Researcher: The target is NADH:ubiquinone oxidoreductase from Methylobacterium: MRLPLIACLVLACTGAAAETAPAPPAVVACDNLVTLRRLMVQQPEGDTIPAEFGGCRAIPAEGVGDVEKRAMIGDAPYECRSLKDGPCLWVRP

The starting nanobody, numbered sequentially along its chain: EVQLVESGGGVVQPGGSLRLSCVASRILFELIMMAWYRQTPGNQRDWLATIYDSGKTKYADSVKGRFTVSRDNAKNTVYLQMNSLRPEDTALYYCRDNDYDYWGQGTLVTVSS

Predicted starting complex, target first:
Amino acid sequence: MRLPLIACLVLACTGAAAETAPAPPAVVACDNLVTLRRLMVQQPEGDTIPAEFGGCRAIPAEGVGDVEKRAMIGDAPYECRSLKDGPCLWVRP
Amino acid sequence: EVQLVESGGGVVQPGGSLRLSCVASRILFELIMMAWYRQTPGNQRDWLATIYDSGKTKYADSVKGRFTVSRDNAKNTVYLQMNSLRPEDTALYYCRDNDYDYWGQGTLVTVSS
């Protein structure tokens, strides 16, 4: 006659799940200047990309290469930065 | 309104050549970087080549050495010279203004024997 001891410890996984790791460095990039400008006006913090901004995506900061072109809209500077494969993408420096 | 109009598409045999043109209107063309894309049915548009306002060029690996982009600022025109064409180059070809996001209507290139 042996009853198994149910050592059901409630794992304290709930407290650890409330902590988030820091986001990796990323930049918002768009495949054309005007779309990036519109996105930056709507989203000054630049932490989300609404679905209507096709051609924009977040890319790792280390994946952003040399400046291929610069532009100004008002006082805001923009750069088209090279990628390893593909056209340059527009970013806000 | 800015307009981009492609032309020069057609039917060509494998190994053949075509030159596409894209005429831009109502834009300071010499200040704009221009690009060529292509699209097959059911797929997203693929980038092929860019020519910057400086005249610098960049190519996708799939077309490098076979395609040449050039521009004539006096004619507000960008060209795509396509050599050594293959059946997989069959697509609708678009020019694009990557500064202001204008697209042409596309010109069809068919490579078949």
């Amino acid at each position: 006659m042996r009853l198994p001891l149910i050592a059901c410890l409630v794992l304290a996984c709930t407290g650890a799940a409330a902590e988030t790791a820091p986001a990796p460095p990323a930049v918002v990039a768009c495949d054309n200047l005007v779309t990036l400008r519109r996105l930056m006006v709507q989203q000054p913090e630049g932490d989300t990309i609404p679905a209507e901004f096709g051609g924009c995506r977040a890319i790792p900061a280390e994946g952003v290469g040399d400046v291929e072109k610069r532009a100004m809209i008002g006082d805001a500077p923009y750069e088209c930065r090279s990628l390893k494969d593909g056209p340059c993408l527009w970013v806000r420096p | 309104e800015v307009q981009l109009v492609e032309s020069g598409g057609g039917v060509v045999q494998p190994g053949g050549s075509l030159r596409l043109s894209c005429v831009a209107s109502r834009i300071l063309f010499e200040l704009i970087m221009m690009a060529w894309y292509r699209q097959t049915p059911g797929n997203q548009r693929d980038w092929l080549a860019t020519i910057y306002d400086s005249g610098k060029t960049k190519y996708a690996d799939s077309v490098k050495g076979r395609f040449t982009v050039s521009r004539d600022n006096a004619k507000n025109t960008v060209y795509l010279q396509m050599n050594s064409l293959r059946p997989e180059d069959t697509a609708l070809y678009y020019c694009r203004d990557n500064d202001y996001d204008y697209w042409g209507q596309g010109t069809l290139v068919t490579v078949s024997s």

Modeller: All structures and binding effects here are computed, not measured.

Researcher: Framework-adjacent T50 in CDR2 grazes target P87. In CDR3, D99 salt-bridges target K69 and Y100 rests against target V34. Is T50→I/D99→L/Y100→L a better binder, worse, or equivalent?

Modeller: Worse, by prediction. I50 meets target P87 and L100 still reaches V34. L99 keeps its backbone hydrogen bonds to target L33 and V34, trading the salt bridge for contact with L33 and W90. These contacts don't explain the decline.

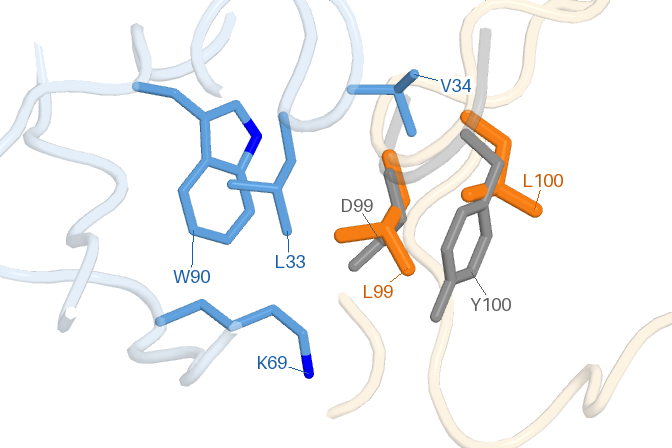
D99→L and Y100→L near target L33, V34, K69 and W90, with old side chains gray, new ones orange and target residues blue. The close-ups each come from a single predicted structure, whose polar contacts are dashed; only those that persist from model to model count as bonds in the text.

Researcher: CDR2's D53 touches target K69, while CDR3's R96 and D99 pair with target D31 and K69. How does predicted affinity change with D53→G/R96→Y/D99→N?

Modeller: It falls sharply, and the mutant has no reliable placement. Removing three charges that face opposite ones may be too much.

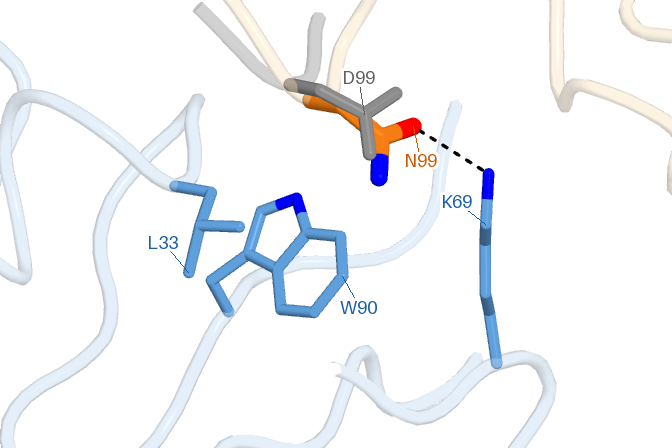
D99→N near target L33, K69 and W90.

Researcher: CDR1's I32 brushes target K69, D99 pairs with it, and CDR3's D101 touches target N32. After I32→V/D99→Y/D101→L, how well does the nanobody bind?

Modeller: Much less well, the prediction says. Its position is uncertain, leaving no dependable contacts to explain why.

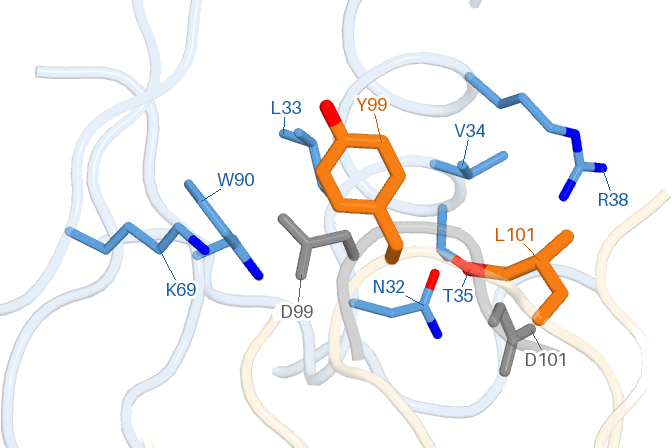
D99→Y and D101→L near target N32, L33, V34, K69 and W90.

Researcher: CDR1's L31 and CDR3's N98 hydrogen-bond through their backbones to target K69 and W90, respectively. Does L31→M/N98→D leave binding unchanged?

Modeller: No, predicted binding goes down. M31 keeps its bond, but D98 loses the one to W90 and only skims the target. Its charge may sit badly near target D31 and the binder's own D99.

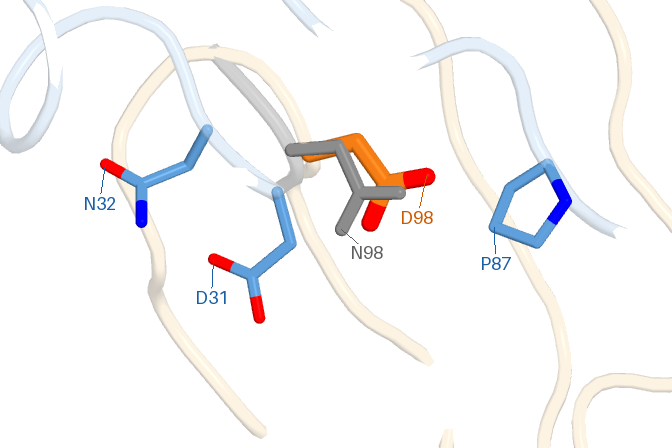
N98→D near target D31, N32 and P87.

Researcher: CDR2's K58 hydrogen-bonds to the backbone of target L83 and G86, and D99 still pairs with target K69. Does K58→R/D99→M outperform the starting design?

Modeller: It is predicted to, and becomes the working design. R58 keeps both bonds. M99 retains its backbone bonds and lies against target L33, K69 and W90, while binder D53 takes over the salt bridge to K69. Flexible methionine may suit this greasy patch, though leucine made similar contacts in a losing mutant, and R58 could share the credit.

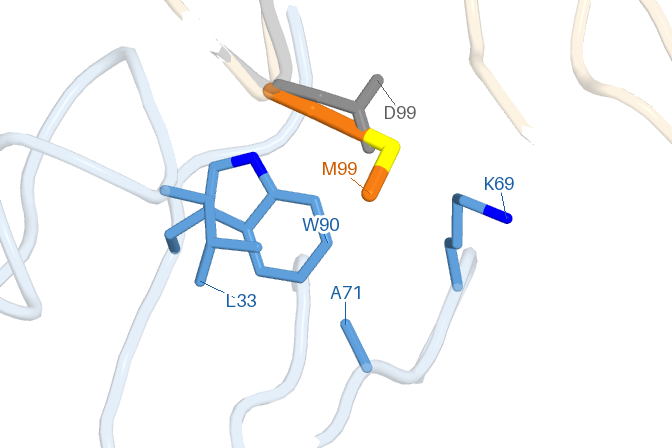
D99→M near target L33, K69, A71 and W90.

Researcher: L31 has its backbone bond to target K69, and CDR2's Y52 lies against target E68, K69 and C88. Is L31→T/Y52→F better, worse, or equivalent?

Modeller: Better in the prediction, so both mutations join the working design. T31 and F52 keep the same contacts. The tyrosine hydroxyl seems dispensable, but nothing in the contacts explains the gain.

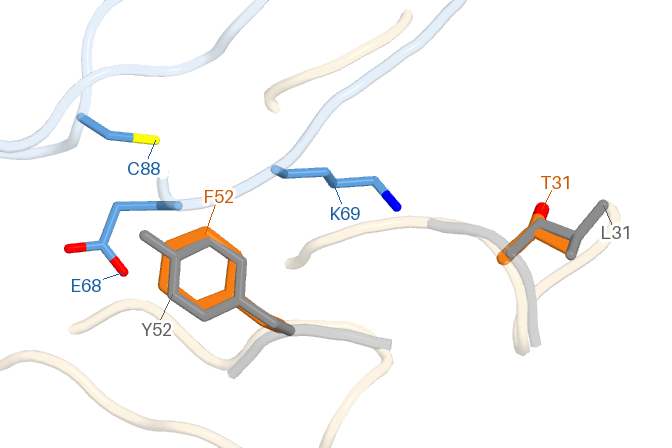
Y52→F and L31→T near target E68, K69 and C88.

Researcher: F52 now covers that patch, beside D53's salt bridge to target K69. What happens to predicted affinity with F52→I/D53→S?

Modeller: It drops steeply. I52 only grazes target E68, S53 hardly reaches K69, and binder K56 loses its salt bridge to E68. A branched side chain probably cannot replace the flat ring, and serine lacks the charge.

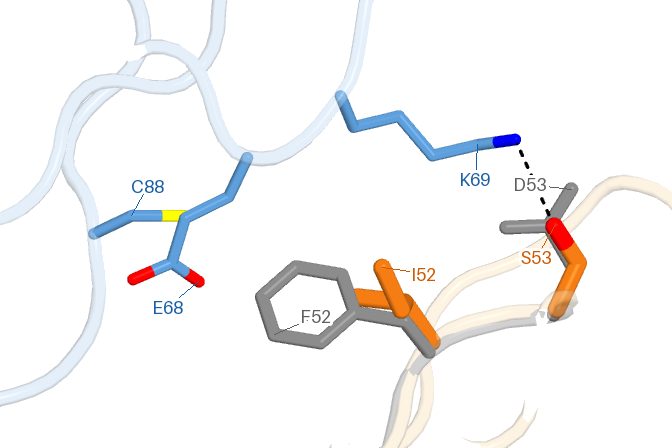
F52→I and D53→S near target E68, K69 and C88.

Researcher: CDR1's M33 nestles against target K69, C80, C88 and W90, and R96 pairs with target D31. How well does M33→S/R96→K bind?

Modeller: Probably far less well. S33 makes no lasting contact, and K96 swaps the salt bridge for a hydrogen bond to target N32. Binder F52 and M99 also lose contacts, suggesting that the space methionine leaves loosens its neighbours.

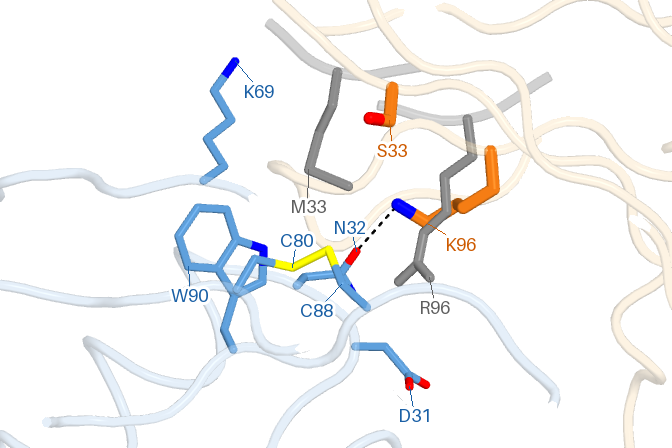
M33→S and R96→K near target D31, N32, K69, C80, C88 and W90.

Researcher: CDR2's K56 salt-bridges target E68, and Y100 leans on target V34. Does K56→S/Y100→V leave binding unchanged?

Modeller: No, computed binding goes down a long way. S56 has no stable contact, V100 just brushes target N32 and V34, and binder F52 and M99 lose contacts too. Both replacements are probably too short.

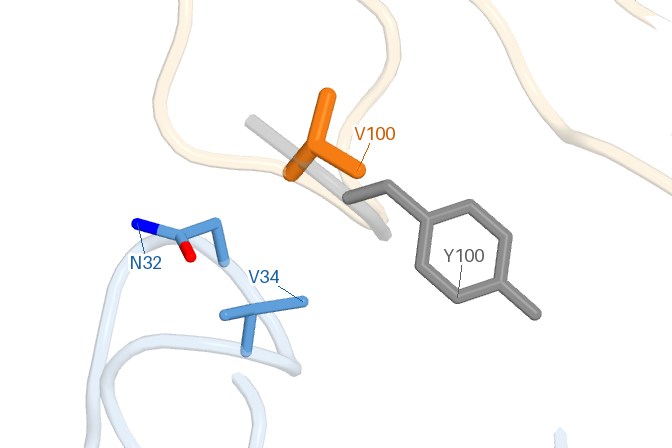
Y100→V near target N32 and V34.

Researcher: N98's backbone bonds to target L33 and W90, and Y100 touches target V34. Does N98→F/Y100→F outperform the working design?

Modeller: No, it is predicted to underperform badly. F100 keeps V34, and F98 keeps its backbone bonds while adding target C80, P87 and C88. However, binder M33 loses target W90 and F52 loses K69, so the ring at 98 may crowd them.

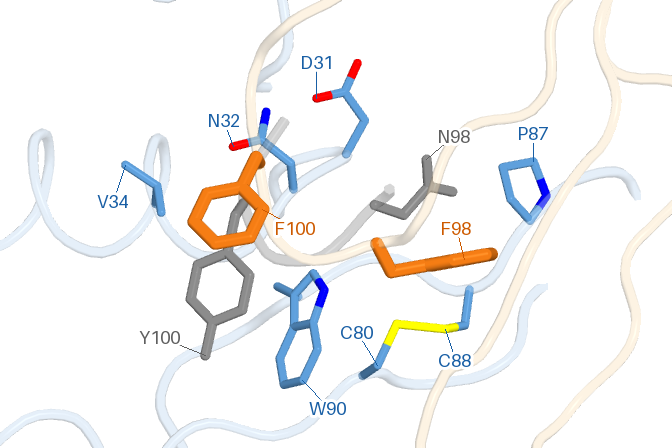
N98→F and Y100→F near target V34, C80, P87, C88 and W90.

Researcher: R58 can also pair with target E68, N98 has those backbone bonds, and M99 contacts target L33, K69 and W90. Is R58→K/N98→G/M99→D better, worse, or equivalent?

Modeller: A worse binder, as modelled. K58 bonds to target L83 and G86, and D99 regains the K69 salt bridge. But the nonpolar contacts at 99 disappear, along with backbone bonds from 98 to target L33 and from 99 to V34. Glycine may also leave CDR3 too flexible.

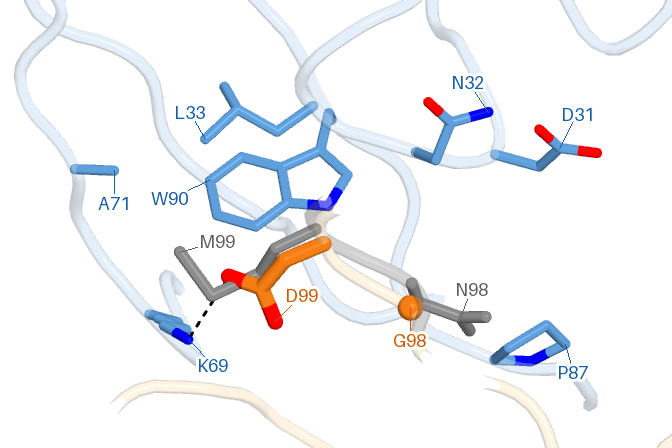
M99→D and N98→G near target N32, L33, K69, P87 and W90.

Researcher: F52 touches target E68, K69 and C88, and D53 pairs with K69. What does F52→N/D53→Q do to predicted affinity?

Modeller: It falls. N52 hydrogen-bonds to the backbone of target E68 and Q53 to K69, but binder K56 loses its salt bridge and M33 leaves target C80 and W90. The new bonds apparently cannot repay the lost ring and charge.

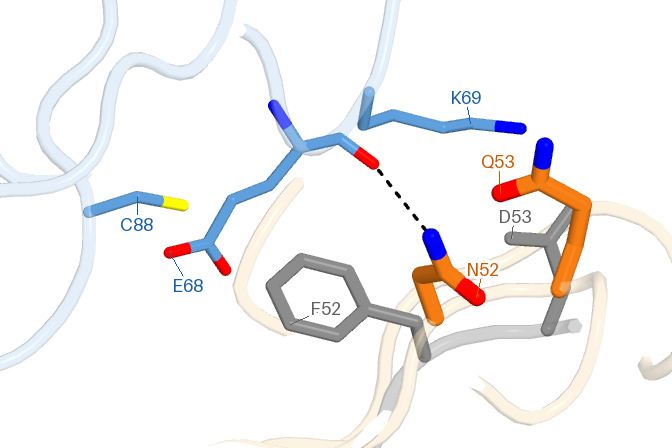
F52→N and D53→Q near target E68, K69 and C88.

Researcher: M33 sits among target K69, C80, C88 and W90, and D101 touches target N32. After M33→W/D101→T, how well does it bind?

Modeller: Probably much less well, with no trustworthy binding geometry. Tryptophan may be too bulky there, although T101 could contribute.

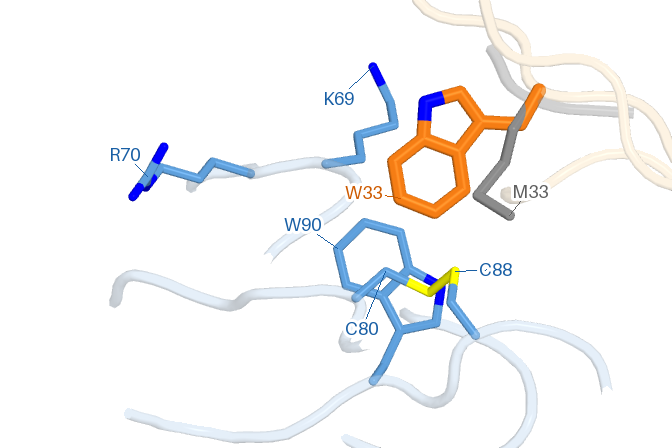
M33→W, laid onto the working design's pose, near target K69, C80, C88 and W90.

Researcher: M33 occupies that same spot, R96 pairs with target D31, and N98's backbone bonds to target L33 and W90. Does M33→S/R96→K/N98→D leave binding unchanged?

Modeller: No, predicted binding goes up, making this the working design. D98 keeps both backbone bonds, rests against target W90 and salt-bridges K69. S33 also hydrogen-bonds to K69, while K96 only grazes target D31 and N32.

M33→S/R96→K alone fared far worse, so D98 makes the difference here. Yet N98→D appeared in a losing mutant that still had M33 and D99. Perhaps serine opens a route to target K69, and the aspartate no longer has an acidic neighbour at 99.

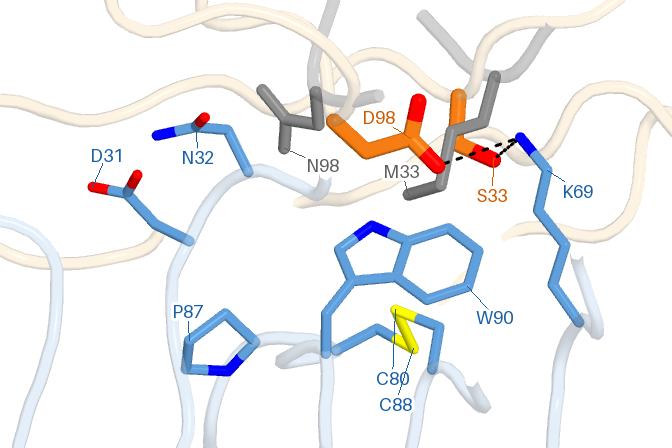
N98→D and M33→S near target D31, K69, C80, C88 and W90.

Researcher: D98 now engages target L33, K69 and W90, with Y100 still on target V34. Does D98→I/Y100→H outperform the working design?

Modeller: No, it falls far short in the prediction and cannot be placed reliably. Isoleucine cannot form the salt bridge on which this design seems to depend, though histidine may cost something too.

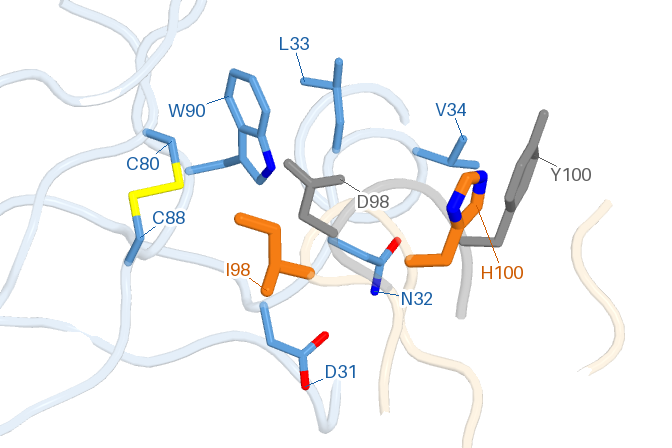
D98→I and Y100→H, laid onto the working design's pose, near target L33, V34, C88 and W90.

Researcher: R58 touches target S82 and bonds to the backbone of L83 and G86, while Y100 contacts target V34. Is R58→V/Y100→K better, worse, or equivalent?

Modeller: Far worse by prediction, with no dependable placement. Valine's side chain cannot donate those hydrogen bonds, and lysine probably suits nonpolar V34 poorly.

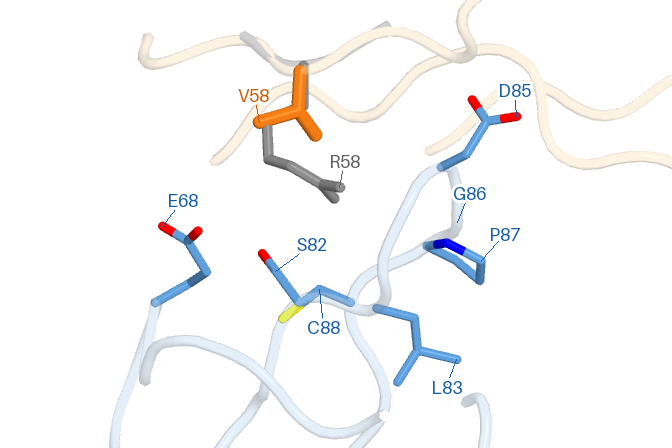
R58→V, laid onto the working design's pose, near target E68, S82, L83 and G86.

Researcher: Which design is best overall, and what does this target want?

Modeller: The one carrying L31→T/M33→S/Y52→F/K58→R/R96→K/N98→D/D99→M. It is predicted to bind far better than the start, with a confidently modelled interface: EVQLVESGGGVVQPGGSLRLSCVASRILFETISMAWYRQTPGNQRDWLATIFDSGKTRYADSVKGRFTVSRDNAKNTVYLQMNSLRPEDTALYYCKDDMYDYWGQGTLVTVSS

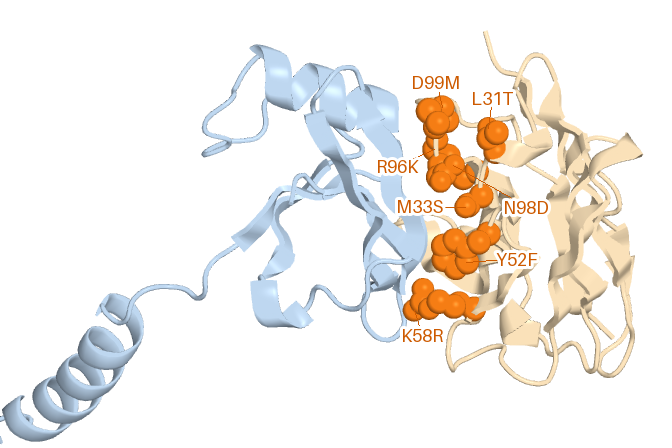
The final complex, with the target pale blue, the binder pale orange and side chains that differ from the start as orange spheres.

Modeller: The predictions favor surrounding target K69 with polar partners: the binder's backbone at 31, a small serine at 33 paired with aspartate at 98, and D53 alongside. CDR3 should keep its backbone bonds to target L33, V34 and W90, with methionine at 99 and tyrosine at 100 covering the nonpolar surface.

In CDR2, they favor an aromatic ring at 52 against target E68 and C88, lysine at 56 for E68, and a long, basic residue at 58 for the backbone of L83 and G86. Framework W47 covers target G86 and P87.

They disfavor large rings at 33 or 98, shortening 56 or 58, replacing Y100, and M33→S/R96→K without D98. Since the mutations came in groups, most of these preferences remain inferences.